# A two-helix minibinder against S-adenosylmethionine decarboxylase proenzyme

The target, S-adenosylmethionine decarboxylase proenzyme from Kyanoviridae: MGKHYLLDLYGCEFEVLDNLEFLLQLLVDSALLCGATILNKCYHKFEPQGVTIILLLAESHISIHTVPEKGEAYVDVYTCSIVDPEISCLKIIDEIKPSRHNLRLFDR

The starting binder, 67 residues long: NEKEKYEKELEKLMKKYKDAKNILKRYLSSSDSRKKNEKIIKFLFYLLGILNKQIQKVFEILEKMSQ

The predicted pose of the binder on its target:
Amino acid sequence: MGKHYLLDLYGCEFEVLDNLEFLLQLLVDSALLCGATILNKCYHKFEPQGVTIILLLAESHISIHTVPEKGEAYVDVYTCSIVDPEISCLKIIDEIKPSRHNLRLFDR
Amino acid sequence: NEKEKYEKELEKLMKKYKDAKNILKRYLSSSDSRKKNEKIIKFLFYLLGILNKQIQKVFEILEKMSQ
Repeated sequence: MGKHYLLDLYGCEFEVLDNLEFLLQLLVDSALLCGATILNKCYHKFEPQGVTIILLLAESHISIHTVPEKGEAYVDVYTCSIVDPEISCLKIIDEIKPSRHNLRLFDR
Repeated sequence: NEKEKYEKELEKLMKKYKDAKNILKRYLSSSDSRKKNEKIIKFLFYLLGILNKQIQKVFEILEKMSQ
């Protein structure tokens, strides 16, 4: 009983997608919005550009992979919470400010 | 009974959450609306976070009662 959102972001600013500190805080805030308990954080800043972050949550995860040179980012938000994690996706969209996005929901 | 009281409270909280989220989605519907309403958008994200915590607390109480 979980909701798994796949969020694809397009037309994002390079500097936003290459900023590990900003993206890490954003994912933490987004996870806390849906009531998740964060157990661990794993991340990497790639050369010459790109960020990957995976947050381990008590019963779930949230992750982002960025491709700054294309203005693209790919987000997974999975929770087994009674509250739909769509709010986490909305927060990520609001803060990254893509020109367009695609949001798909899968019930598991 | 006590379980029914919490079940009704959960229903009420989930409706408030859904309604607040729908309002937030309207403010986020355009770049212009987002720029004009930054403060209320921040408040709505905060409010939804609080409602989510309340929903989870009530749900945990109901889970214990069902054992």

The site centres on a target helix bearing E86, I87, L90, K91 and D94, flanked by I82, V83 and the L33 to G35 stretch. All structures and binding changes here are computed, with no measurement to confirm them. Each step mutates the reference, meaning the best design so far. Mutations always belong to the binder.

## Around target V83, E86 and L90

Q: Do K21Q, I55F and F59V together weaken binding?

A: Yes, predicted binding is far weaker. In the reference, binder K21 forms a salt bridge with target E86, while binder I55 and F59 rest on target V83 and I82. The variant has no reliable pose, and no single mutation can be blamed.

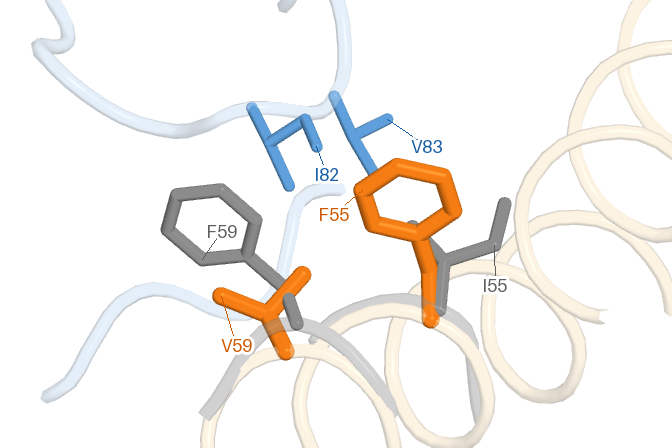
I55F and F59V overlaid on the reference pose near target I82 and V83, with old side chains gray, new ones orange and target residues blue. Only one of the repeated predictions is pictured each time, with dashes for its possible hydrogen bonds; the text goes by what most predictions agree on, which may be fewer bonds.

Q: Does binding rise after K21D alone?

A: No, it is predicted to fall sharply. The model cannot place this binder with confidence. Aspartate puts a negative charge where lysine paired with target E86, probably turning attraction into repulsion.

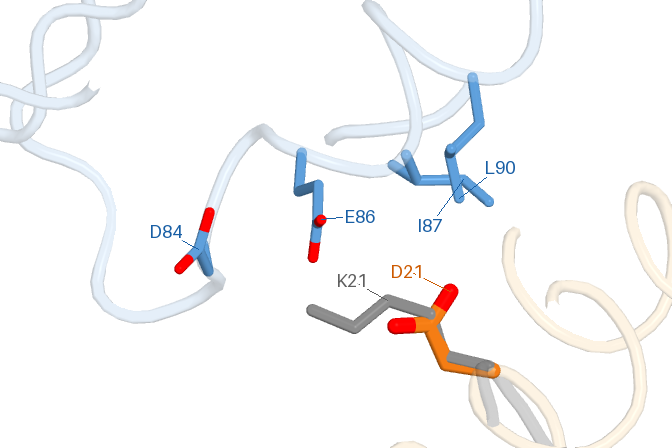
K21D overlaid on the reference pose near target D84, E86, I87 and L90.

Q: How does L28K compare with the reference?

A: It probably underperforms by a wide margin. The helix 1 leucine lies against target L90 and D94. Lysine gains a salt bridge to D94 but gives up that packing, which suggests that nonpolar cover is worth more here than a charge pair.

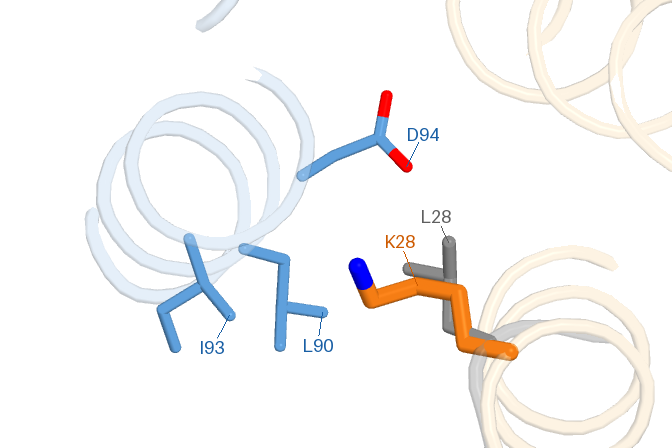
L28K beside target L90, I93 and D94.

Q: Do Y17F, L24G and N52D make a weaker binder?

A: Yes, a much weaker one in the prediction. Before, binder Y17 touches target V83, binder L24 grazes target I87 and L90, and binder N52 hydrogen-bonds to the backbone of target L33 and C34. Afterwards the pose shifts and none of these positions holds a steady contact. Glycine may loosen the helix, and aspartate cannot donate hydrogen bonds as asparagine does, but the effects are inseparable.

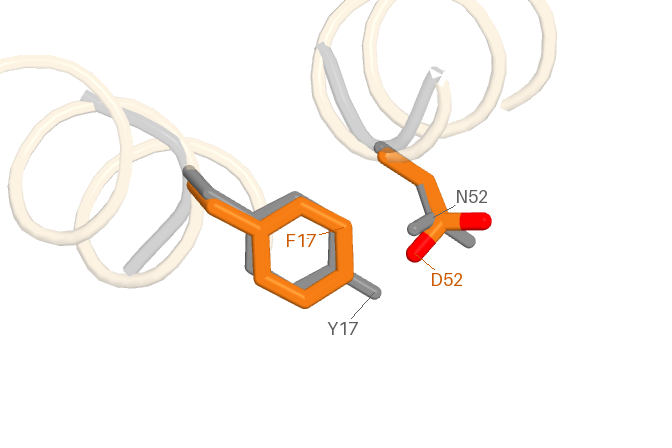
N52D and Y17F, with the old binder overlaid on the new pose and no target residue near enough to draw.

Q: Does binding rise with K25S and R34I?

A: No, computed binding drops steeply. Binder K25 bridges to target E86 and leans on L90, while binder R34 only brushes target D94. Both replacements remove a long, positive side chain, and no trustworthy pose emerges.

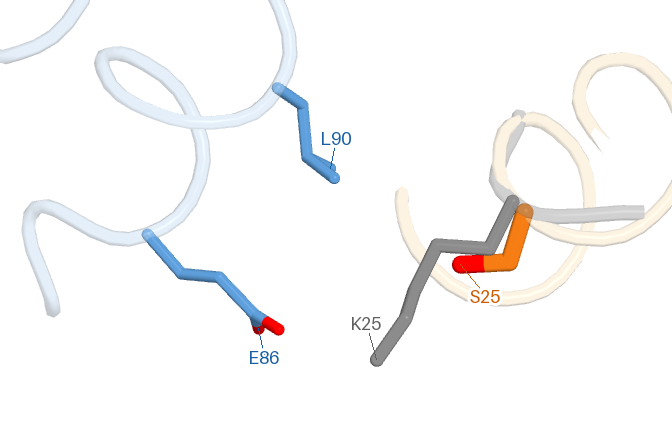
K25S overlaid on the reference pose near target E86 and L90.

Q: How does K25R fare against the reference?

A: It probably outperforms it, and becomes the new reference. Arginine keeps the bridge to target E86 and the packing on L90, perhaps with better reach. Elsewhere, binder Y17 gains a hydrogen bond to the target D84 backbone, and binder R34 settles against target D94 and K97.

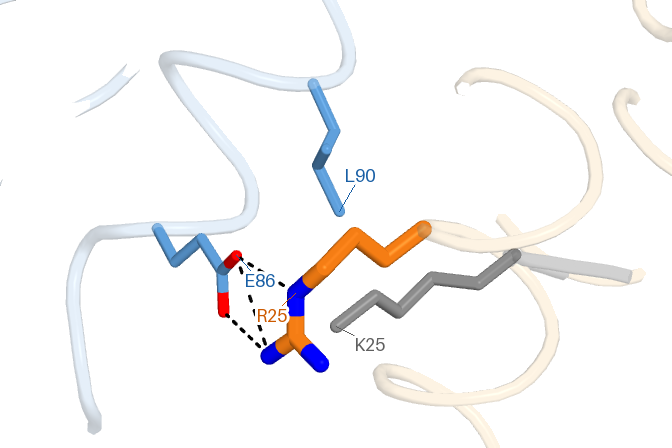
K25R beside target E86 and L90.

## The D94 end of the target helix

Q: Do R34F and F45M weaken binding?

A: Yes, greatly, according to the model. Phenylalanine at 34 packs on target I93, D94 and K97 but lacks arginine's hydrogen bond to the P98 backbone. Binder F45, on helix 2, spans target L33, I87, L90, K91 and D94, whereas methionine reaches only L90 and K91. Either loss could matter.

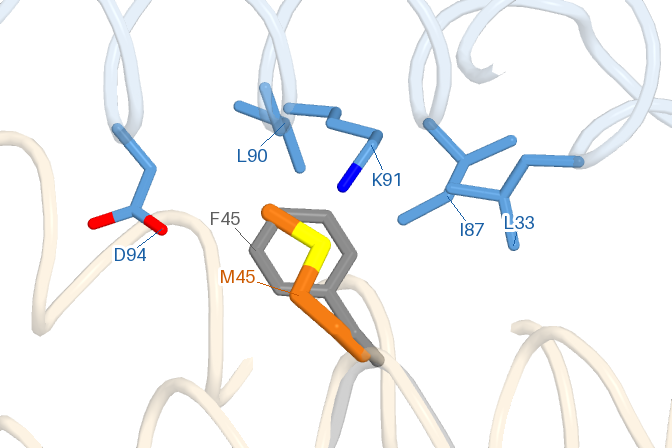
F45M among target L33, I87, L90, K91 and D94.

Q: Does binding rise after L28N and R34Q?

A: No, a large fall is predicted. Asparagine at 28 hydrogen-bonds to the target L90 backbone and touches L90 and I93, but leaves D94. Glutamine at 34 finds no lasting partner. The new polar bond apparently cannot repay what leucine and arginine supply.

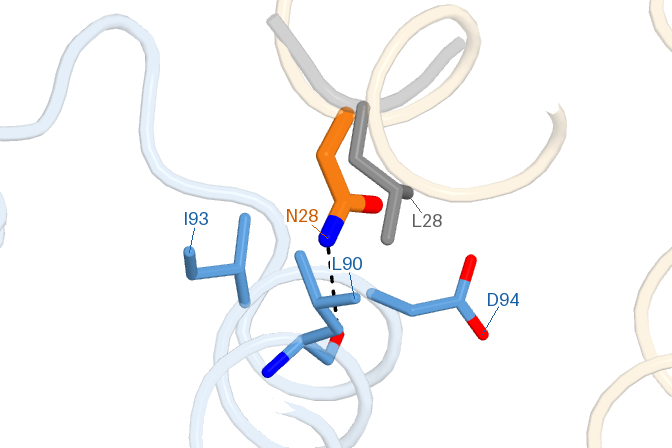
L28N beside target L90, I93 and D94.

## The acidic pair and the L33 backbone

Q: How does K21R compare with the reference?

A: It probably matches it, so K21 stays. Both side chains form salt bridges with target D84 and E86, although binder Y17 loses its backbone hydrogen bond in the variant. Positive charge seems to be the main requirement at 21.

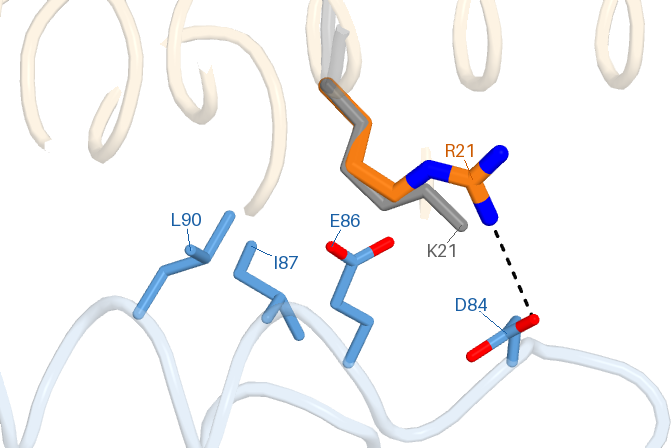
K21R beside target D84, E86, I87 and L90.

Q: Do E9L, Y17F and N52S make a weaker binder?

A: No, a stronger one is predicted, and all three are carried forward. Position 9 has no steady target contact either way. Phenylalanine at 17 gives up tyrosine's hydrogen bond to target D84 but packs on I87 as well as V83, a suitably nonpolar patch. The smaller serine at 52 keeps the bond to the target L33 backbone and loses the one to C34. Binder S31 also gains a bond to the target P98 backbone. The credit belongs to the group.

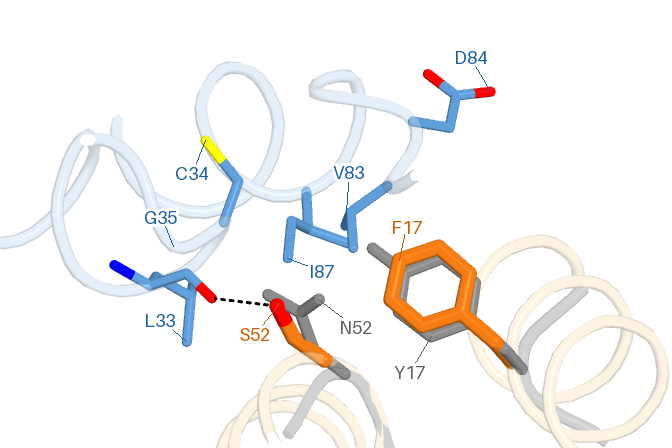
N52S and Y17F near target L33, C34, V83, D84 and I87.

Q: Does binding rise with the reversal R25K?

A: No, predicted binding falls. Lysine still meets target E86 and L90, so its own contacts do not explain the loss. Binder L24 and L28 both slip off target L90, suggesting that arginine helps seat helix 1.

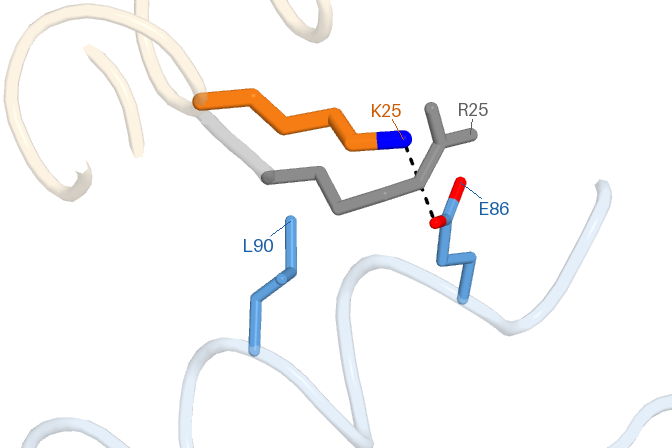
R25K beside target E86 and L90.

## Both ends of the site

Q: How does R34S fare against the reference?

A: It probably underperforms badly. Despite the like charge of target K97, arginine packs against it and hydrogen-bonds to the P98 backbone. Serine makes no steady contact, and binder L24 and R25 lose their hold on target L90. Arginine's length and hydrogen bonding together may anchor this end.

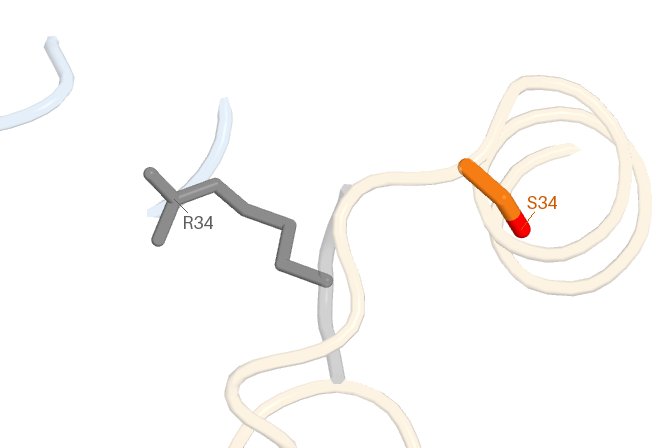
R34S, with the old binder overlaid on the new pose and no target residue near enough to draw.

Q: Do F17Y, L28S and L48F weaken binding?

A: Yes, predicted binding is far weaker. Tyrosine at 17 regains the target D84 backbone bond but leaves I87, and phenylalanine at 48 touches I87 just as leucine does. Serine at 28 abandons target L90 and D94. That is a plausible cause, given L28K, though it is not isolated.

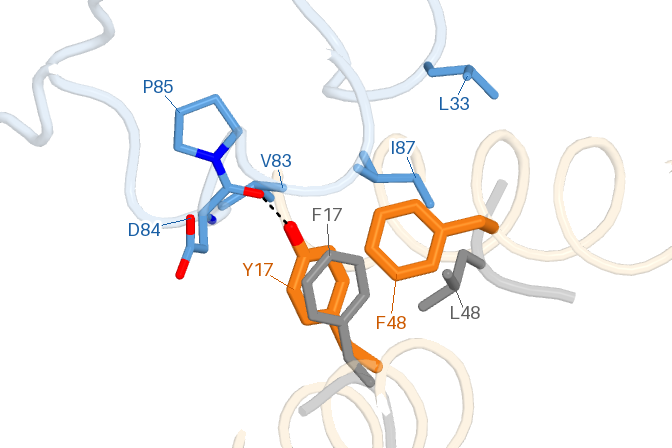
F17Y and L48F near target L33, V83, D84 and I87.

Q: Does binding rise after K21G and Q56V?

A: No, it is expected to fall sharply. Glycine cannot make lysine's bridges to target D84 and E86, and valine cannot make glutamine's hydrogen bond to the target C34 backbone. Both are also poorer helix formers. With no dependable pose, these explanations remain inferences.

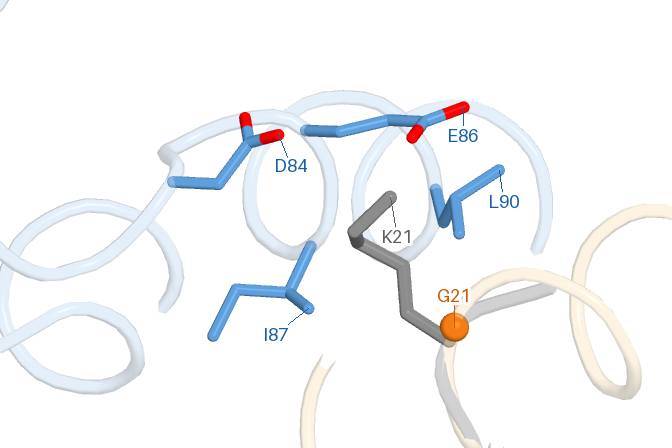
K21G overlaid on the reference pose near target D84, E86, I87 and L90.

Q: How do S31P and Q56L compare with the reference?

A: The pair probably outperforms it, and both are kept. Proline trades serine's bond to the target P98 backbone for packing on S99, and sits at the start of helix 2, where its ring is usually tolerated. Leucine at 56 drops the target C34 bond but still covers G35 and V83. Those two hydrogen bonds appear dispensable, though neither mutation is tested alone.

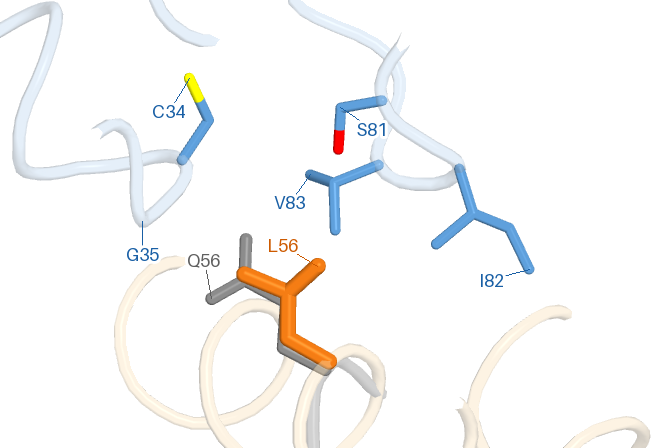
Q56L near target C34, G35, I82 and V83.

Q: Do L28E and L48F make a weaker binder?

A: Yes, far weaker in the model. The original leucines pack on target L90 and D94 from position 28, and on I87 from 48. The variant cannot be docked convincingly. Glutamate may repel target D94, and phenylalanine may crowd the interface.

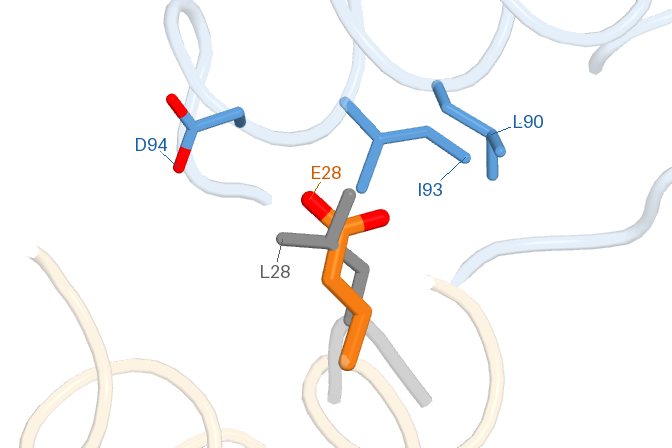
L28E overlaid on the reference pose near target L90, I93 and D94.

## What the target wants

The best design carries E9L, Y17F, K25R, S31P, N52S and Q56L. It is predicted to bind far better than the start, with a confidently modelled interface.

Its sequence: NEKEKYEKLLEKLMKKFKDAKNILRRYLSSPDSRKKNEKIIKFLFYLLGILSKQILKVFEILEKMSQ

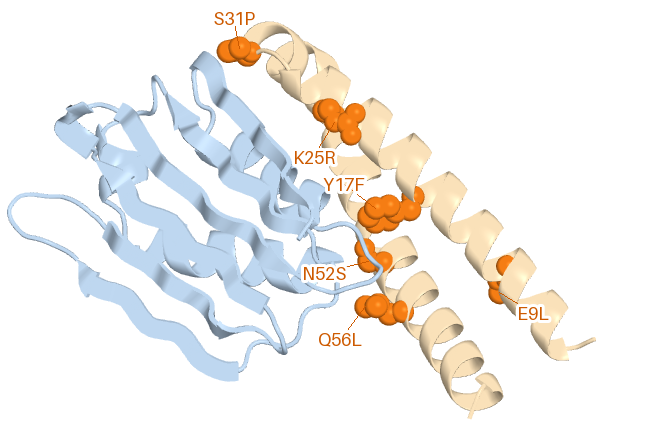
The final complex, with the target pale blue, the binder pale orange and side chains that differ from the start as orange spheres.

The predictions favor a nonpolar core, with binder L24, L28, F45 and L48 covering target I87 and L90. Next to it, binder M14, F17, I55, L56 and F59 cover target I82 and V83, and a small polar S52 bonds to the target L33 backbone. P31 fits against target S99. Most of these residues are never varied alone, so their individual worth is uncertain.

They also favor positive side chains facing target D84 and E86: lysine or arginine at binder position 21, and preferably arginine at 25. Another arginine at 34 holds the edge by target K97. The changes to avoid, on this computed evidence, are an acid at 21, a short side chain at 34, and a polar or charged residue at 28, even one that offers a new salt bridge.